# Designing a minibinder against a DUF1579 protein

Our target is a DUF1579 domain-containing protein from Cysteiniphilum.

Here is its sequence: MNRIDLCQALTGEWIGSWGDHSNVRLDIYVIDTMFDGFYYIDEHKVQFQGTIIEDTDHARIYFNPPMAPDSGGWFYYDSKVLEVYCKDRRSTFHKTK

And here is the 72-residue minibinder we start from: QSEAEKLLESMLENFPQIMERLSEALEEEKKYGNTNYGYYDSNSNSVSSIVPRFFKAFVSLVKNFFKKYFKQ

Structure prediction before any mutation:
Amino acid sequence: MNRIDLCQALTGEWIGSWGDHSNVRLDIYVIDTMFDGFYYIDEHKVQFQGTIIEDTDHARIYFNPPMAPDSGGWFYYDSKVLEVYCKDRRSTFHKTK
Amino acid sequence: QSEAEKLLESMLENFPQIMERLSEALEEEKKYGNTNYGYYDSNSNSVSSIVPRFFKAFVSLVKNFFKKYFKQ
């Protein structure tokens, strides 16, 4: 996937779960190899940011410090799934808009 | 049309779409308030705090584009 198509595919609203929380929302904004965003769990809104490295069938996502250093993710080009992890917890998100 | 022109057109199309989404997020934030927390400082949990960063990133991207193609 080229850089411009990747930016458009990742930018948007994503819904998934995290632990016992359902309907966790991610708002992601991508330009070039950089992203910013917010996640919403219950009544908490938390900003995150990071970088993206393109690979053959996915894009690898790295979060900037001080976000947990053992966190990151994958965006799979074919399935359009965003997988996010922190330590030993993982979840998948699907784009809604 | 050249490869450089295609790339520039794509960059100029992508940025307005991101700014539109950020504008919508800013309006949502005004209506419902900022809900508190960021990892980076007390104001980092606000859409208004990331807008200047995205504009700066776009300007840098455009500058690097012109450096690459004007030096050739």

Every structure is a computed model, and every effect on binding is predicted from such models rather than measured.

## F15Y/R21M

We begin with two mutations in the binder's first helix. F15 rests against target I31. R21 lies against target Y29 and hydrogen-bonds to the backbone of target K97, although it also sits near the positive charge of target K95.

In mutant F15Y/R21M, predicted binding is greatly diminished, so we keep the starting design. No reliable bound arrangement emerges. Tyrosine may put a hydroxyl in a greasy spot, and methionine cannot donate arginine's hydrogen bond, but this mutant cannot separate the two effects.

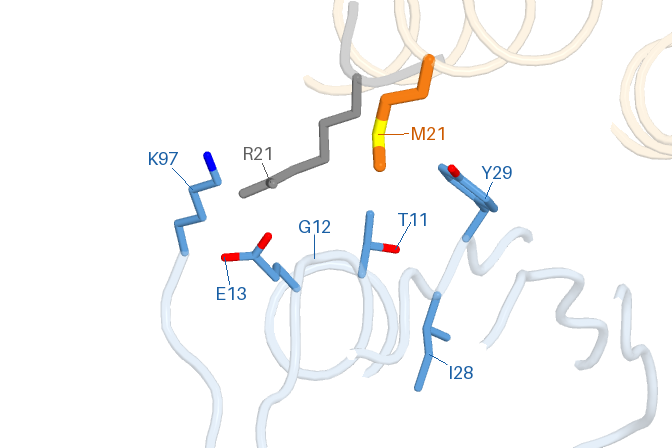
R21M, with the old side chain in gray, the new one in orange, and target residues including Y29 and K97 in blue. Dashes in these pictures mark polar contacts in a single prediction; the text counts only contacts that most of the models share.

## T35R

Binder T35, late in the first helix, just grazes target E43. Following T35R, predicted binding is essentially unaltered, and we leave the mutation behind.

The arginine does form a salt bridge with target E43. Why no benefit? An exposed ion pair probably earns little once it has paid for displacing water and restraining a flexible side chain.

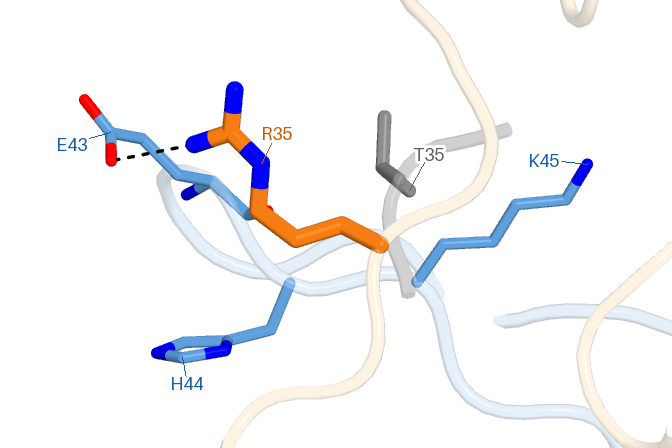
T35R beside target E43, H44 and K45.

## R21E

Now we change binder R21 alone, reversing the charge of the residue that touches target Y29 and K97. The predicted grip of the R21E variant loosens sharply, and we drop it.

You might expect glutamate to suit the nearby target K95, yet the binder finds no convincing placement. Arginine's packing and its hydrogen bond to the target backbone seem to outweigh any repulsion.

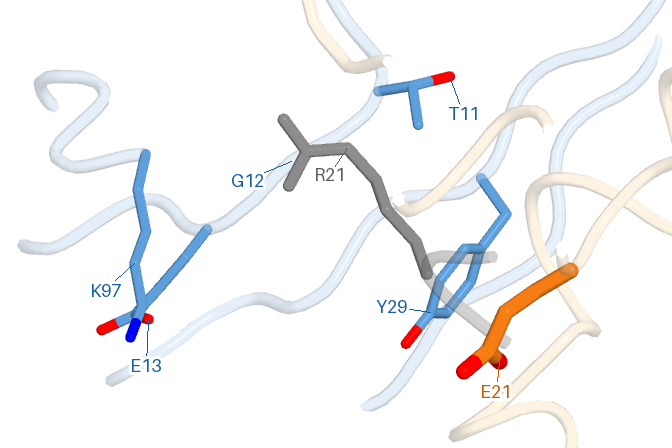
R21E, overlaid on the earlier design's pose, near target E13, Y29 and K97.

## L61Q

Over on the binder's second helix, L61 leans against target D32. In terms of predicted binding, L61Q is an improvement over the running best, and we carry it forward.

Glutamine keeps that contact, and a polar amide is plausibly a better neighbor for a carboxylate than leucine is. Elsewhere, binder S10 leaves target I4 to hydrogen-bond with target D5, while binder N14 also bonds to D5 and touches target C7. These new contacts may contribute, although binder R21 loses its bond to target K97 in this model.

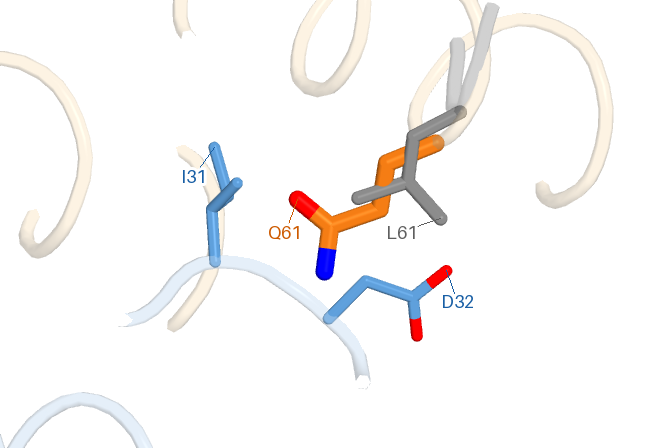
L61Q beside target I31 and D32.

## V47I

Earlier in the same helix, binder V47 sits against target F38. In mutant V47I, predicted binding is diminished, so valine stays.

Isoleucine still meets target F38, but binder S10 and N14 give up their contacts around target D5 and C7, and S10 returns to target I4. The extra carbon may nudge the binder enough to disturb a distant part of the interface.

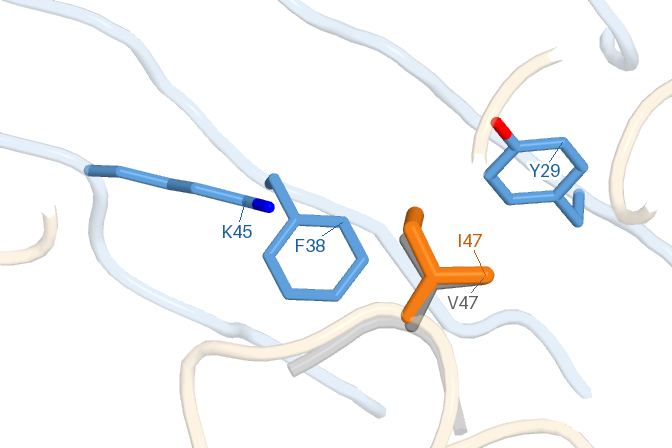
V47I with target Y29, F38 and K45.

## I18V/T35I

Back on the first helix, binder I18 touches target C7, Y29 and I31, while binder T35 now has no consistent partner. Following I18V/T35I, predicted binding is enhanced, and both mutations join L61Q in the running best.

The smaller V18 keeps target I31, and I35 brushes target E43 and K45. Binder I50 loses its contact with target Y29, and binder F58 its packing against target I31. The contacts do not explain the gain, and we cannot credit either mutation alone.

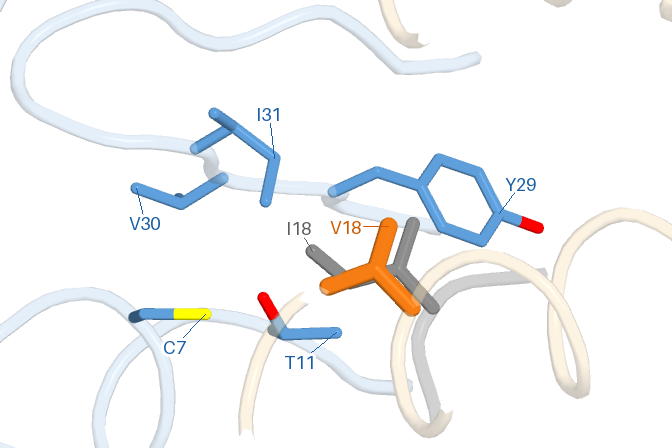
I18V among target residues including C7, Y29 and I31.

## Y40F

Binder Y40 lies in the loop between the helices. It touches the target in the starting model, but makes no lasting contact in the running best. The predicted grip of the Y40F variant loosens, so we keep tyrosine.

Phenylalanine finds no regular partner either. Binder N45 even gains a hydrogen bond to the backbone of target Q47, and binder I50 regains target Y29. Nothing here accounts for the loss, though the hydroxyl might help shape the loop.

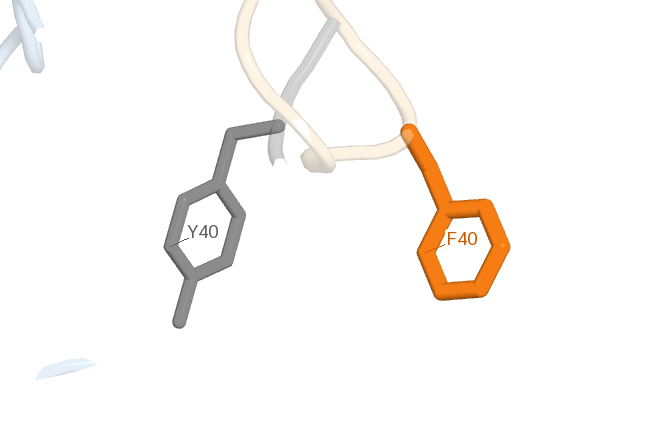
Y40F, with the old binder overlaid on the new pose and no target residue close enough to draw.

## E28D

Binder E28, in the first helix, only just reaches target R25. In terms of predicted binding, E28D is a step backward from the running best, and we discard it.

Aspartate falls out of contact, and binder R53 also comes away from target M34. The charge is the same but the side chain is one carbon shorter, so reach is the likely problem.

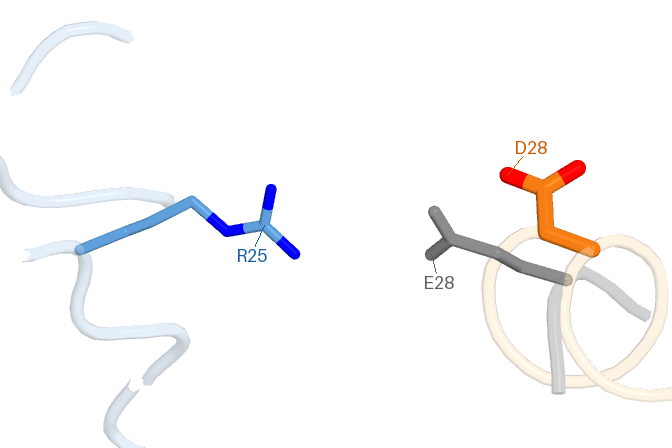
E28D and target R25.

## F54M

Binder F54, in the second helix, spreads across target Y29, V30, I31, M34 and D36. In mutant F54M, predicted binding is enhanced, and this becomes our running best.

Methionine retains target Y29, I31 and D36. Binder R53 and A57 lose touch with target M34, and binder I50 with target Q47. So a smaller footprint does better here, perhaps because a flexible, nonpolar chain fits this strand surface more comfortably than a rigid ring.

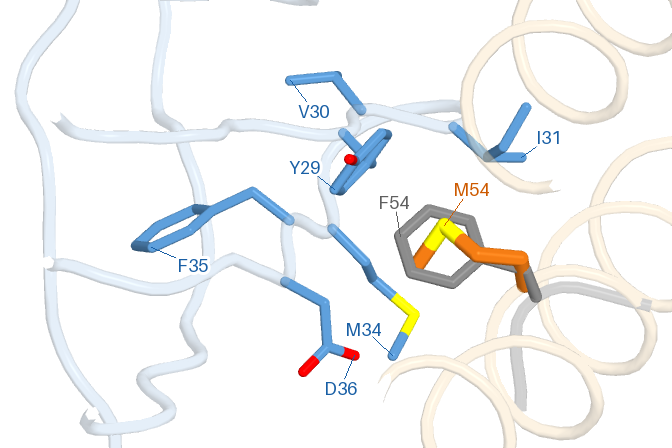
F54M against target residues including Y29, I31, M34 and D36.

## M54Q

Let's stay at that position, where binder M54 now covers target Y29, I31 and D36. Following M54Q, predicted binding is greatly reduced, and methionine stays.

The model cannot settle on a bound complex. Glutamine is about as long and flexible as methionine, which points to polarity: burying an amide against target Y29 and I31 probably costs hydrogen bonds to water without replacing them.

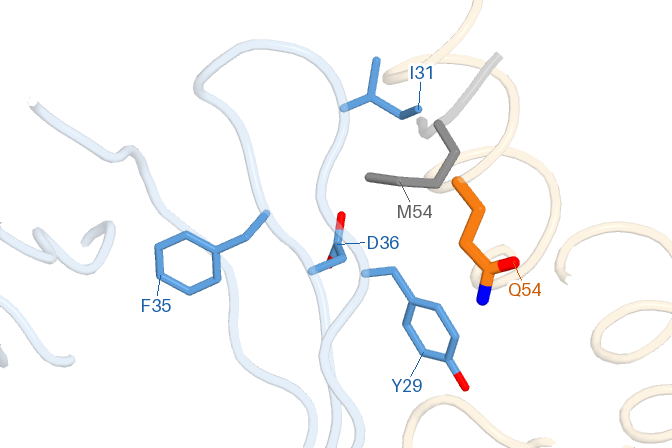
M54Q, overlaid on the earlier design's pose, with target Y29, I31, F35 and D36.

## R21E on the current design

In the running best, binder R21 lies along target Y29 and once more hydrogen-bonds to the backbone of target K97. The predicted grip of the R21E variant loosens drastically, so we keep arginine.

Again there is no dependable placement. Seeing this in two backgrounds strengthens the inference that the site needs what arginine offers, a long side chain ending in hydrogen-bond donors.

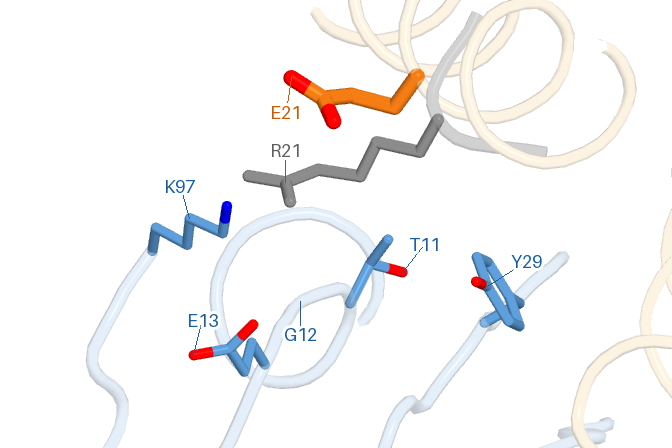
R21E, superimposed on the earlier design's pose, beside target T11, G12, E13, Y29 and K97.

## A57L

Binder A57 offers just a methyl group from the second helix to target I31. In terms of predicted binding, A57L is a step backward, and alanine stays.

Leucine reaches both I31 and M34 on the target, but binder S10 and N14 lose their hold around target D5 and C7, with S10 moving back to target I4. As with V47I, added bulk seems to change how the first helix sits.

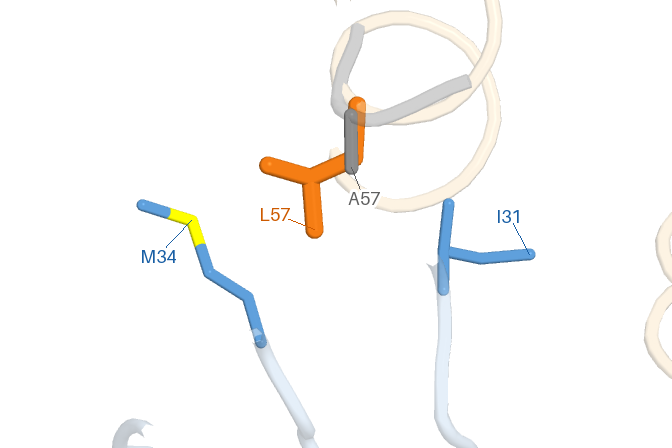
A57L beside target I31 and M34.

## L22H

Binder L22, in the first helix, presses against target Y29. In mutant L22H, predicted binding is severely diminished, and we retain leucine.

We get no trustworthy complex to inspect. A reasonable guess is that histidine, flat and polar, cannot replace leucine's hydrophobic packing against the tyrosine.

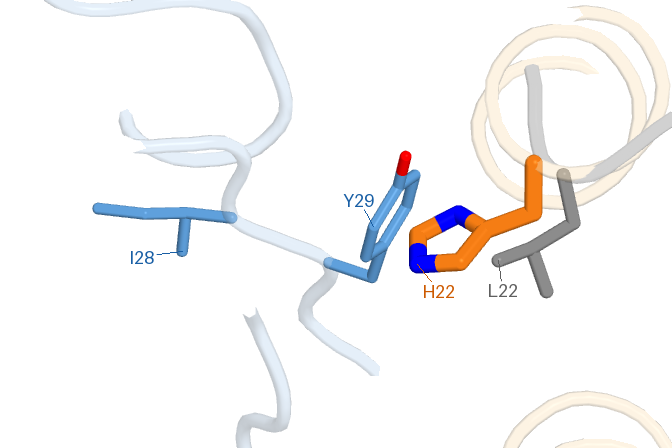
L22H, overlaid on the earlier design's pose, near target I28 and Y29.

## L7K

Near the start of the first helix, binder L7 has no persistent contact with the target. Following L7K, predicted binding is about the same, and the running best stands.

Lysine does not engage the target either. The position probably tolerates a charge because it lies outside the interface.

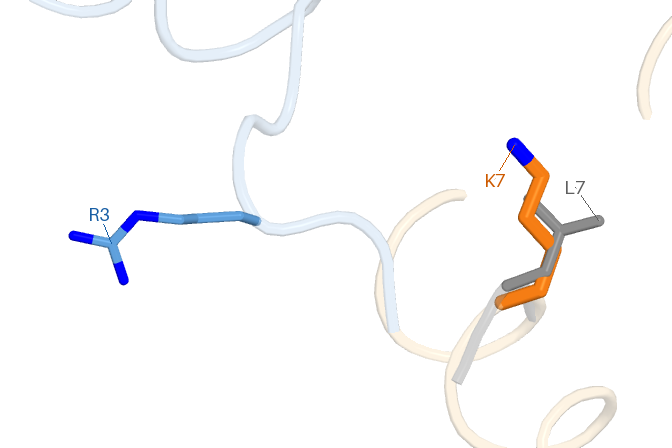
L7K and target R3.

## F58Y

Binder F58, in the second helix, makes only glancing contact with target I31. The predicted grip of the F58Y variant loosens greatly, so phenylalanine stays.

Tyrosine skims target I31 in the same way, but binder S10 and N14 lose their hydrogen bonds to target D5, and S10 falls back on target I4. The local contact does not explain so large a loss. Possibly the hydroxyl disturbs packing between the binder's own helices.

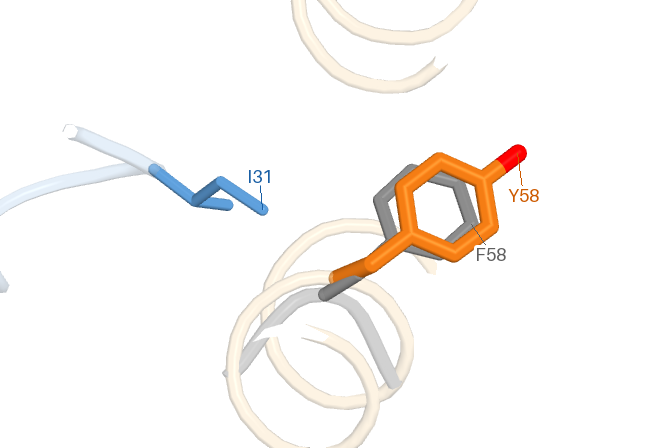
F58Y next to target I31.

## R53H

On the same helix, binder R53 forms a salt bridge with target D36. In terms of predicted binding, R53H is a long step backward from the running best, and we set it aside.

The binder no longer has a well-defined position on the target. Histidine is shorter than arginine and mostly uncharged at neutral pH, so it probably cannot maintain the bridge.

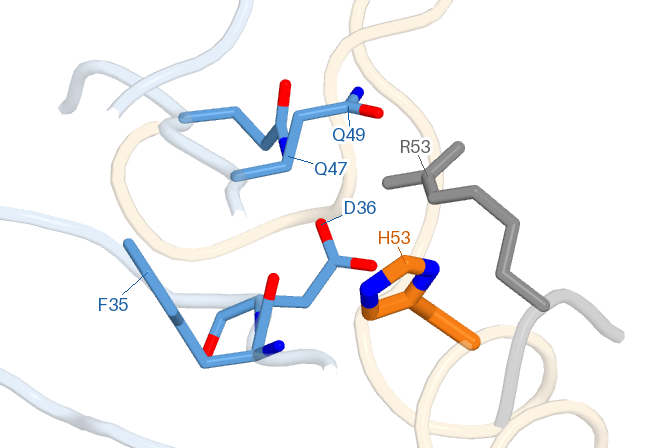
R53H, overlaid on the earlier design's pose, with target F35, D36, Q47 and Q49.

## G33E/Y40F

Here we change binder G33, late in the first helix, together with Y40 in the loop. Neither is in regular contact with the target. In mutant G33E/Y40F, predicted binding is diminished, and we keep neither mutation.

The new side chains find no stable partners, yet the binder shifts. Its A25 backbone hydrogen-bonds to target K45, its Y32 meets that same lysine, and its I50 reaches target Q47, while its V47 leaves target F38. Y40F is unfavorable alone in an earlier background, so we cannot say what G33E adds.

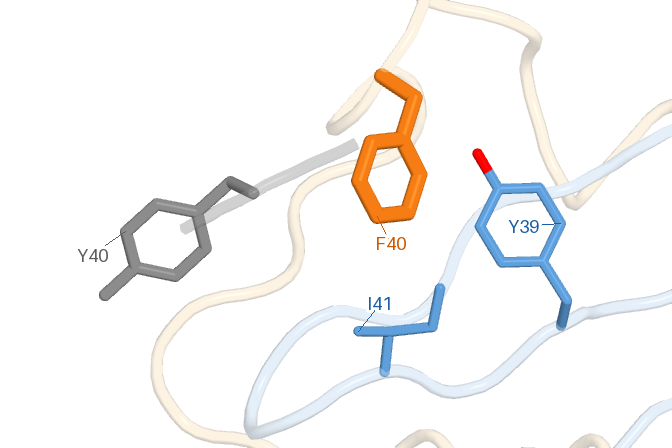
Y40F, with the old binder overlaid on the new pose, near target Y39 and I41.

## E29H/I50G

This pair involves both helices. Binder E29 makes a salt bridge with target K45, and binder I50 nestles among target Y29, D36 and F38. Following E29H/I50G, predicted binding is sharply reduced, and the running best is unchanged.

No credible complex forms in the model. Histidine gives up the negative charge, while glycine removes a hydrophobic side chain and tends to weaken helices. Either mutation could be responsible.

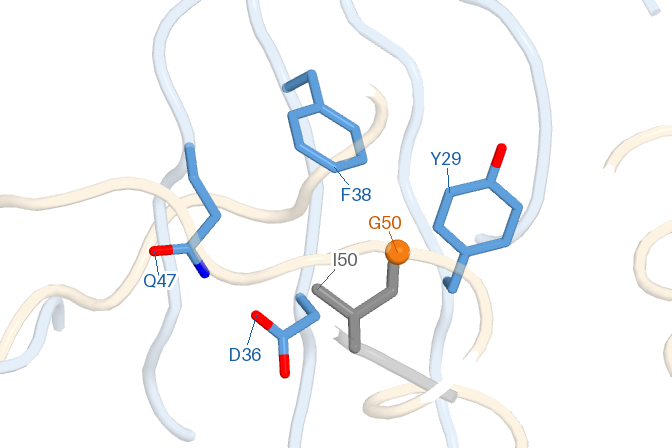
I50G, overlaid on the earlier design's pose, with target Y29, D36, F38 and Q47.

## Y39Q/S44N

In the binder's loop, Y39 now has no consistent target partner, and S44 lightly touches target Q47. The predicted grip of the Y39Q/S44N variant loosens, so we pass over both mutations.

Binder Q39 grazes target P66, binder N44 makes no lasting contact, and binder S10 and N14 lose their contacts around target D5 and C7. The loop may influence how the helices sit, though we cannot tell which mutation matters.

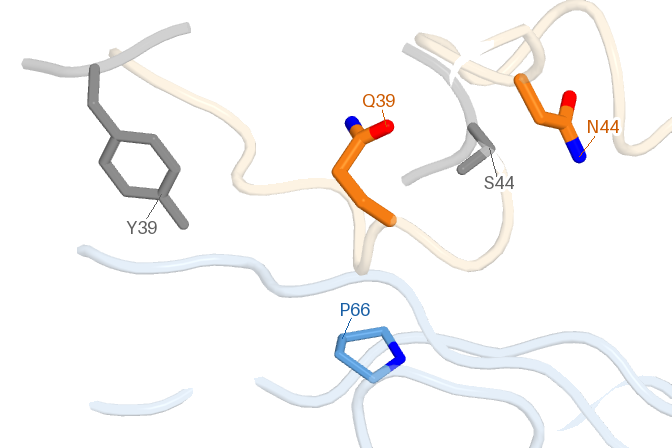
Y39Q/S44N, with the old binder overlaid on the new pose, near target P66.

## I18V/T35I/F54M/L61Q

Our best design overall carries I18V/T35I/F54M/L61Q. It is predicted to bind far better than the starting design, and its interface is modelled with confidence.

Here is its sequence: QSEAEKLLESMLENFPQVMERLSEALEEEKKYGNINYGYYDSNSNSVSSIVPRMFKAFVSQVKNFFKKYFKQ

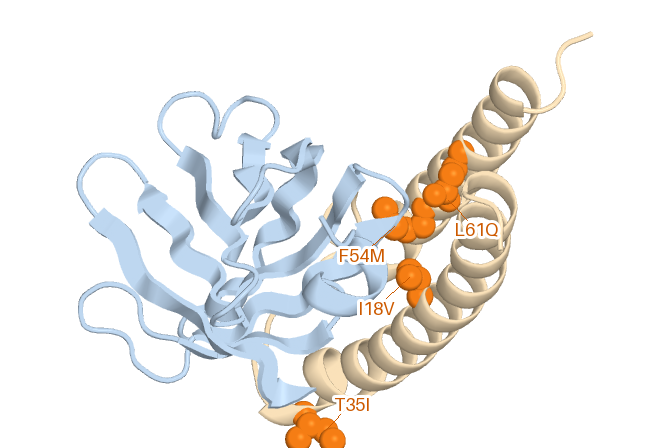
The final complex, with the target in pale blue, the binder in pale orange, and side chains that differ from the start as orange spheres.

So what does this target want? The predictions favor hydrophobic cover over its strand residues Y29, I31 and F38, supplied by binder F15, V18, L22, V47, I50, M54 and A57. Fit appears to matter more than size: methionine is preferred to phenylalanine at 54, valine to isoleucine at 47, and alanine to leucine at 57.

Around that patch, they favor long polar side chains. Binder R21 spans target Y29 and the K97 backbone, binder R53 pairs with target D36, and binder Q61 sits against target D32. In the final model, binder E28 and E29 form salt bridges with target R25 and K45, respectively. Hydrogen bonds from binder S10 and N14 to target D5 also look worth protecting, since several less favored mutants lose them.

On the binder, the predictions argue against polar replacements at 22 and 54, a hydroxyl at 58, charge reversal at 21, and shorter side chains at 28 and 53. They also favor leaving the loop as it is, Y40 included, even where it hardly meets the target.